Q: The target is the sporulation-specific cell division protein Francci3_3418 from Frankia casuarinae.

Target sequence: MLRHSSTPAHVVARDLSVDYVTEEGEREAIPGTLRYDPADPFAVELILRPGEEAITWIFARALLAEGIEVPAGTGDVRIRPTRSKGQTVITVSLSSPSGHADLELAKSKVTAFLADCHGQVPAGRESNGIDWNNELHMLLRTRNT

Starting minibinder: PIEVEKEGNIVTVYWVSRDGDGNPLRRELAVMDYKDGELTYISATLNEEIQKELKAFMDEILN

Co-folded model of the target and the binder:
């Protein structure tokens, strides 16, 4: 079926339960959201709500897409498929000077989210969604200041 | 947004994402060599139409 191109790209979001794995190996479920805005086409957000305030992590969409298949990343965000309670989950490991956290996400939720993202902006086509006319004009304005 | 860096003859164009705390995530879109008033692409992850538009813009800025 040929895609009809008259519909503008939209923000994609999926709510999910995220398991925080403690240093003792216990799991604490935290409400979370995976979010993708085509206006920022290379990045995804993982939003965590352990209490009243949200904690947001931004990382490459391509890193997430790789990490559901094989271990990916060498920096502050590392993503890999792992086994938890007989099921494959996606582990997202976050590192900062203040600490380290392992989060486990259901593989089906991550896969569905990426399918939604790729439906809005296909892999390899991220720069096609950029408003190049606007971006180049903004560069001229920044340069003049 | 787009950001451009020039170090010597090397011109690099990035897409920069920032979270609410201002920490950047940079994605390289194109690298060009600027030599003797001429830009040539070293690498790009852009389609041909966008490459032509970006090069024309950078030529205008640098010359």

A: All structures and binding effects here come from computation rather than experiment.

Q: With the start as the reference, what do the binder swaps I2L and E53R do?

A: I2, on the first strand, lies against target W132, E135 and L139, while helix residue E53 has no steady partner. Predicted binding is far weaker. No reliable pose emerges, so contacts cannot explain why.

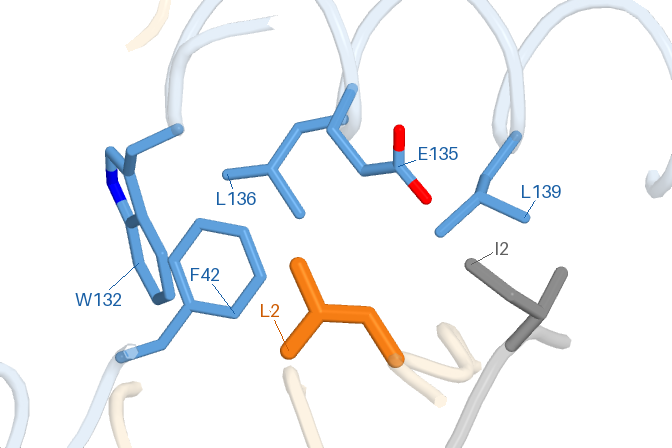
I2L near target W132, E135 and L139, with the old side chain gray, the new one orange and target residues blue. The close-ups each come from a single predicted structure, whose polar contacts are dashed; the text follows the consensus of the predictions, so the two can differ.

Q: What about I2L and E53R together with D21K and R27T?

A: Loop residue D21 makes no steady contact, and R27, on the third strand, meets target F42. The modelled interface improves, and this mutant becomes the reference. L2 and T27 keep their predecessors' contacts, and R53 hydrogen-bonds to target N133. D21K, R27T or both account for the difference from the previous mutant; perhaps a small, uncharged threonine suits the target's aromatic ring.

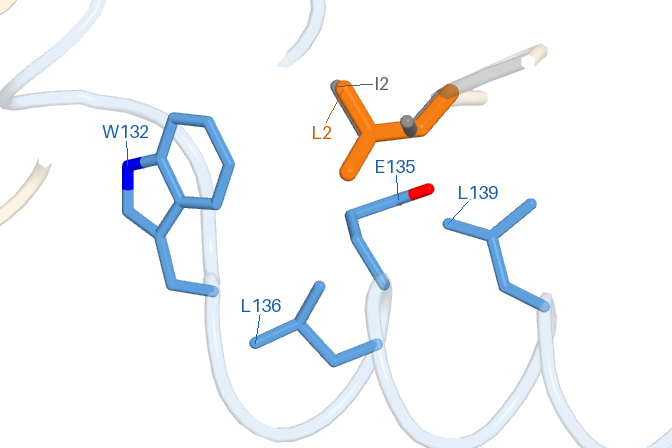
I2L beside target W132, E135, L136 and L139.

Q: How do V4W and N47P fare?

A: V4 touches target L139, and loop residue N47 hydrogen-bonds to target N128. The modelled interaction gets slightly stronger, so both swaps are kept. W4 adds contact and a backbone hydrogen bond with target N144, while proline gives up the loop's bond. The larger ring's reach may outweigh that loss.

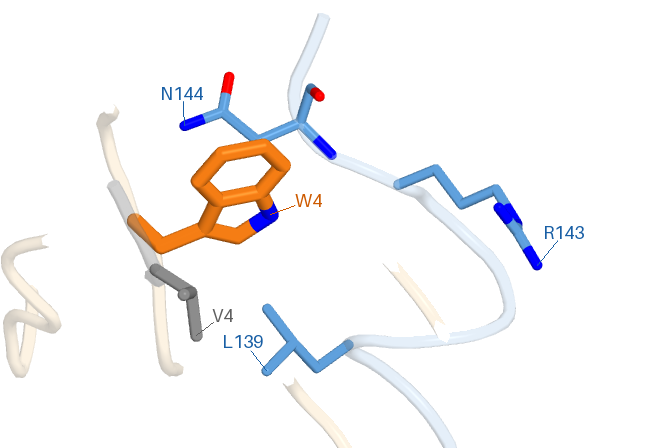
V4W with target L139, R143 and N144.

Q: And P1R with L2F?

A: P1 grazes target E135, and L2 rests on target W132, E135 and L139. The pair is predicted to be strongly deleterious. F2 also reaches target L136, but binder W4 and I61 both lose target L139, suggesting that the bulky ring displaces its neighbours.

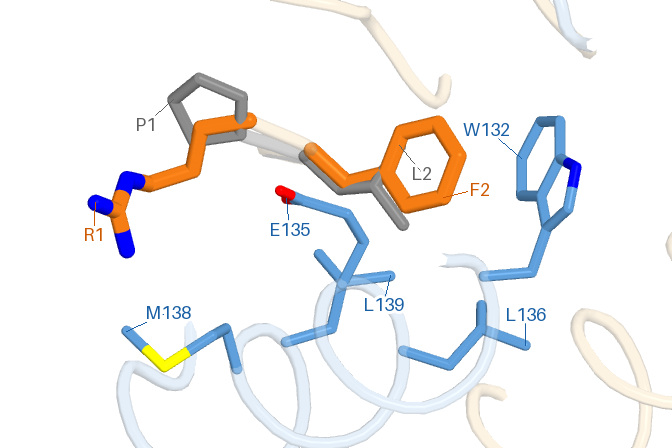
L2F and P1R near target W132, E135, M138 and L139.

Q: What happens with L25V and L29K?

A: Both sit on the third strand, L25 against target A43, I58 and F59, and L29 against target F42. The modelled interface deteriorates sharply, leaving no dependable pose. Shortening one leucine and putting a charge in place of the other probably leaves this hydrophobic surface poorly covered.

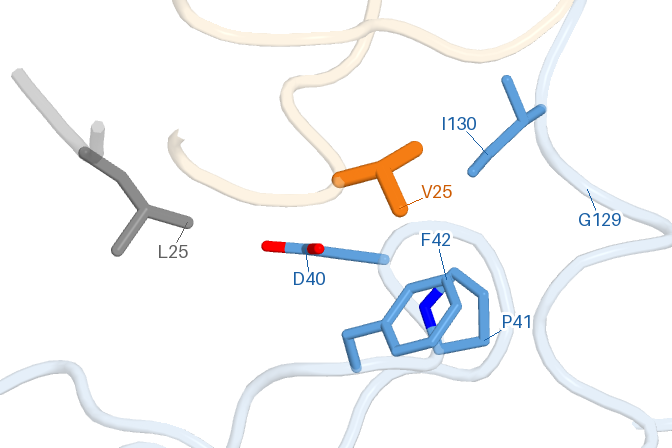
L25V, with the old binder laid onto the new pose, near target D40, P41 and F42.

Q: What comes of W15L plus T27Y?

A: W15, on the second strand, hydrogen-bonds to target D40 and nestles among target P41, F42, I130 and E135. T27 also meets target F42. Predicted binding is much weaker, and the binder's placement is uncertain. Leucine lacks tryptophan's breadth and hydrogen-bond donor, a plausible cause, though the tyrosine may contribute.

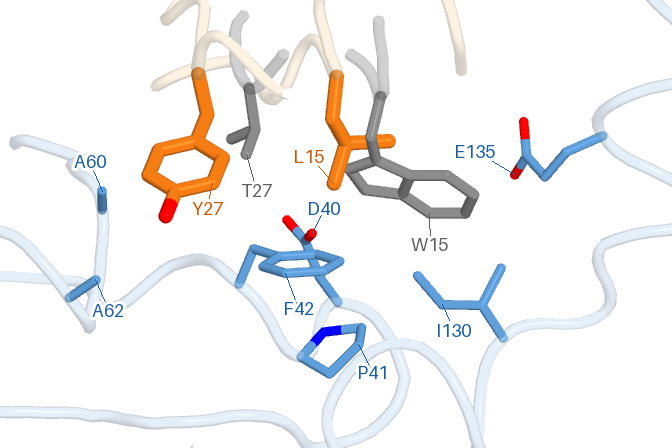
W15L and T27Y among target D40, P41, F42 and I130.

Q: How about W4T and E5Y?

A: W4 spans target L139 and N144, whereas E5 has no regular contact. The modelled interaction gets far weaker, without a trustworthy pose. Threonine may be too short to bridge those residues, but its effect is not isolated.

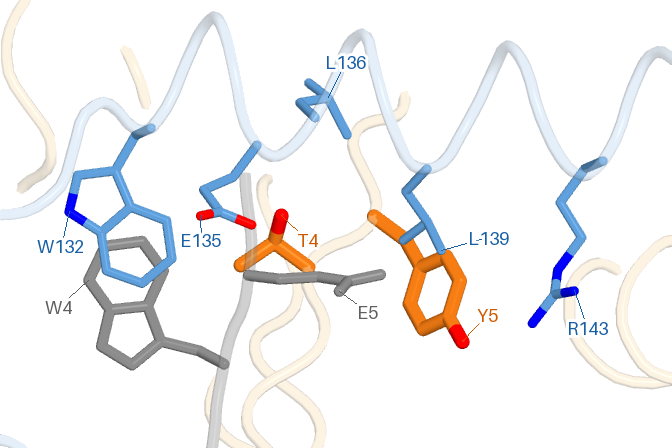
W4T and E5Y, with the old binder laid onto the new pose, near target L139 and R143.

Q: Suppose P1R is paired with L29Y?

A: In the reference, P1 brushes target E135 and L29 leans on target F42. This mutant is predicted to be highly deleterious. R1 forms a salt bridge with target D40, but binder W15 loses its hydrogen bond to that residue, and Y29 finds no steady partner. Competition for the aspartate and lost hydrophobic contact could both matter.

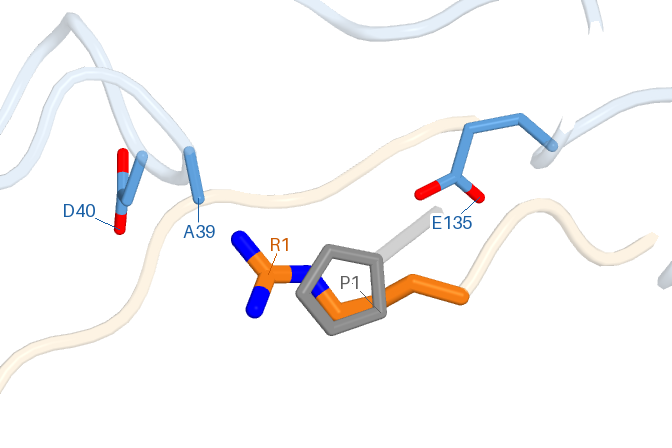
P1R with target A39, D40 and E135.

Q: And P1K with E5Q?

A: P1 has only its light touch on target E135, and E5 has nothing steady. Predicted binding is weaker. K1 skims target E135 and M138, Q5 skims target T145, and binder L25 loses target I58. These small shifts offer no clear explanation.

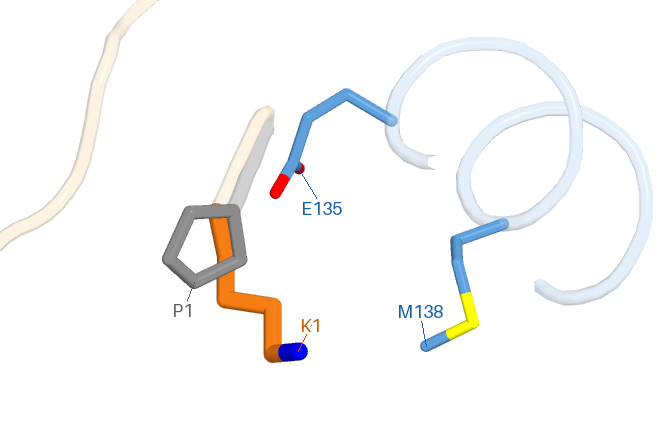
P1K beside target E135 and M138.

Q: What do W4Y and R53Q change?

A: W4 lies along target L139 and N144, while R53 hydrogen-bonds to target N133 and touches target L136. The modelled interaction gets stronger, making this the new reference. Y4 contacts target L139, R143 and N144, hydrogen-bonding to the backbone of the last. Q53 only grazes target L136, which binder L2 now reaches. Tyrosine may fit this target loop better, although either swap could be responsible.

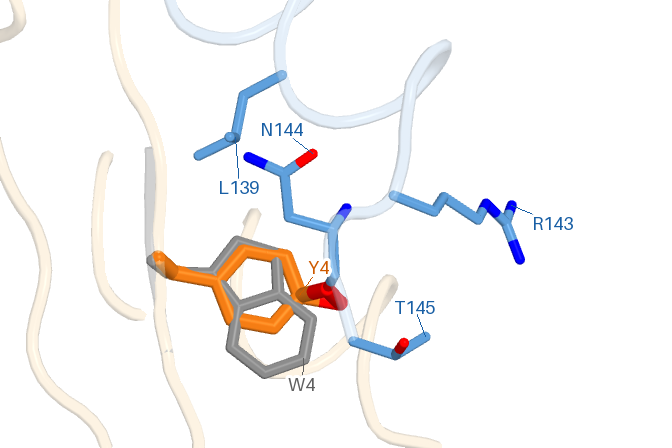
W4Y against target L139, R143, N144 and T145.

Q: What if Q53R comes with F57V?

A: Q53 is just within reach of target L136, and F57, on the same helix, covers target L136, H137 and L140. The combination is predicted to be about neutral, so the reference stands. R53 regains its bond to target N133, and V57 meets target L136, L139 and L140. A smaller hydrophobic group seems adequate against these leucines.

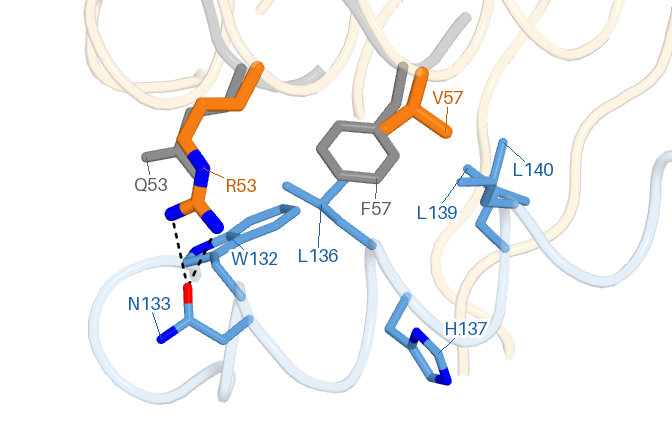
F57V and Q53R facing target N133, L136, L139 and L140.

Q: And F57V alongside Y4W?

A: Y4 engages target L139, R143 and N144, and F57 sits on the target helix around L136. Predicted binding is essentially unchanged, and neither swap is kept. W4 hydrogen-bonds to target T142, and V57 again finds the three leucines. Both positions appear to allow some variety, unless the effects cancel.

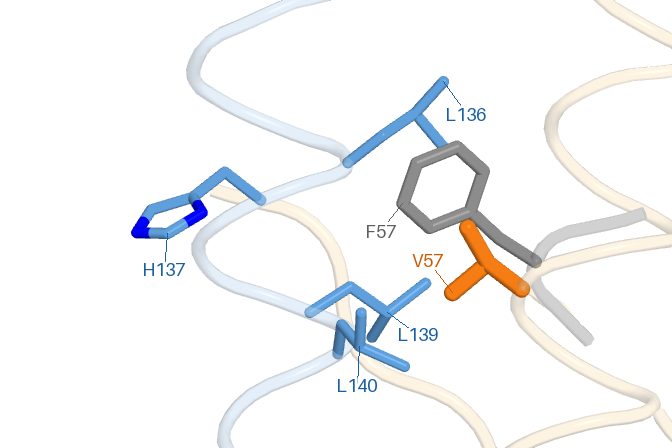
F57V with target L136, H137, L139 and L140.

Q: How does a mutant with W15I and F57K behave?

A: W15 occupies the target patch around D40 and F42, and F57 the one around L136 and L140. The modelled interface deteriorates greatly, and the binder sits differently. I15 meets target F42, A43 and A60, while K57 moves to target W132 and N133. Removing the tryptophan's hydrogen bond and offering a charge to leucines probably undermine the original arrangement.

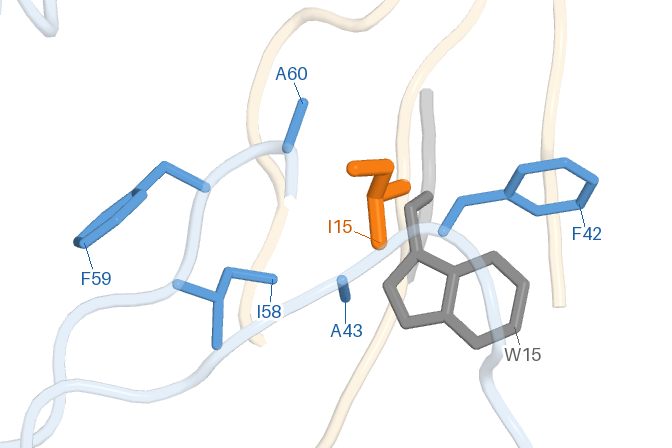
W15I, with the old binder laid onto the new pose, near target F42, A43 and A60.

Q: What about L2I, R18Y, D19W and F57L at once?

A: L2 touches target W132, E135, L136 and L139. R18 brushes target D40 and I58, D19 rests on target I58, and F57 covers target L136, H137 and L140. The modelled interaction gets much weaker. I2 loses both leucines and Y18 has no steady contact, though W19 adds target T56 and L57 stays on the target helix. Binder E60 and I61 also lose their hold on that helix, so thinner coverage there is a possible cause.

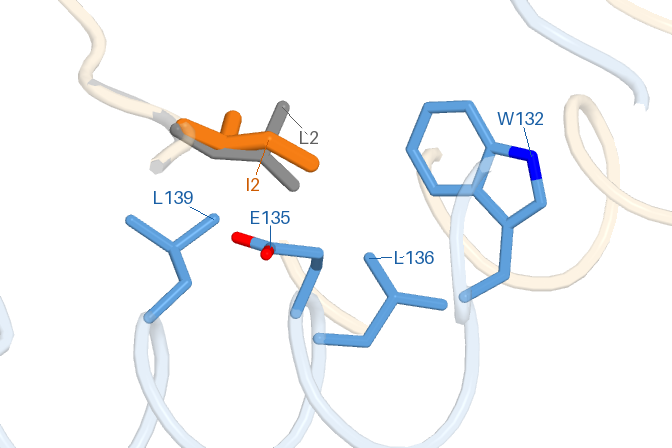
L2I near target W132, E135, L136 and L139.

Q: What is the effect of Y4K with T27Y?

A: Y4 lies across target L139, R143 and N144, and T27 adjoins target F42. Predicted binding is far weaker. K4 hydrogen-bonds to target T142 and the backbone of target L139, but loses target R143 and N144. Y27 still touches target F42. The missing ring at position 4 or the added bulk at 27 may be to blame.

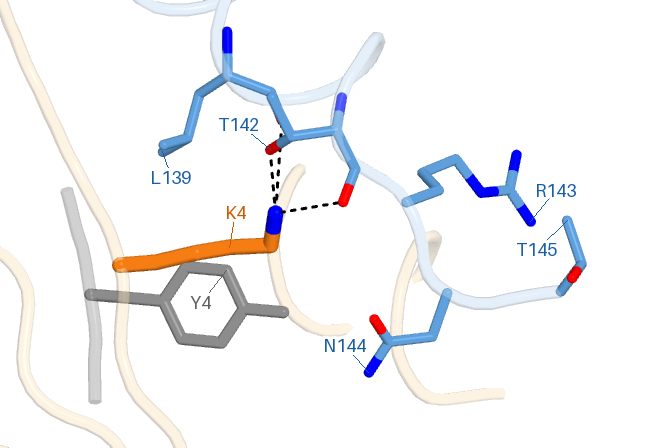
Y4K among target L139, T142, R143 and N144.

Q: And E3N with L29I?

A: E3 contacts target N144, and L29 bridges target F42 and W132. The modelled interface deteriorates. N3 only skims target L139, and I29 keeps target F42 but loses target W132. Isoleucine branches closer to the backbone, which may spoil the bridge, though E3N could share the cost.

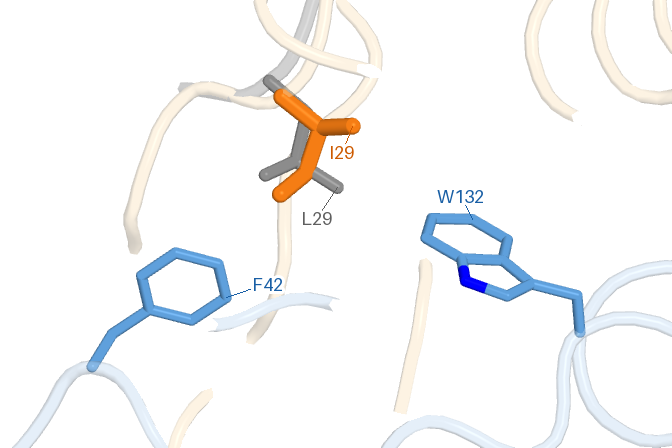
L29I with target F42 and W132.

Q: Where do D19T, T27S, T40S and F57V lead?

A: D19 touches target I58, T27 target F42, and F57 target L136, H137 and L140; T40, on the fourth strand, has no steady partner. The set is predicted to be roughly neutral and is not adopted. S27 retains target F42, V57 retains both leucines, T19 loosens its contact, and S40 stays unengaged. A new salt bridge from binder R18 to target D37 may be offset by the like charge of target R35 nearby.

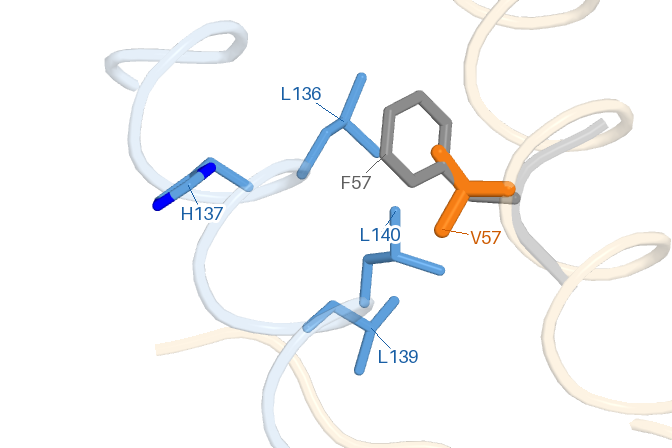
F57V beside target L136, H137, L139 and L140.

Q: Which design ranks highest overall?

A: It is the reference carrying I2L, V4Y, D21K, R27T, N47P and E53Q. Its predicted binding is far stronger than the start's, and its interface is modelled with confidence.

Its sequence: PLEYEKEGNIVTVYWVSRDGKGNPLRTELAVMDYKDGELTYISATLPEEIQKQLKAFMDEILN

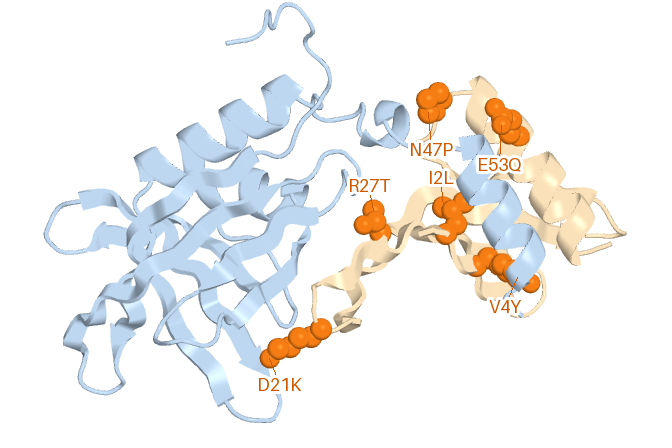
The final complex, with the target pale blue, the binder pale orange and side chains that differ from the start as orange spheres.

Q: What does this target want from a binder?

A: The predictions favor hydrophobic cover over two neighbouring patches. Around target D40, F42 and I58, they favor binder W15 and S17 hydrogen-bonding to the aspartate, leucines at 25 and 29, and a small residue such as threonine or serine at 27. Along the target helix from W132 to L140, they favor leucine at binder position 2 and a hydrophobic residue such as phenylalanine or valine at 57, supported by binder L46, I50, E60 and I61. An aromatic residue at position 4, tyrosine in the top design, extends the interface to target R143 and N144.

They disfavor mutants that replace W15, put lysine at binder positions 4, 29 or 57, place a positive side chain at 1, or put large rings at 2, 27 or 29. Those swaps all come in combinations, so individual blame remains an inference.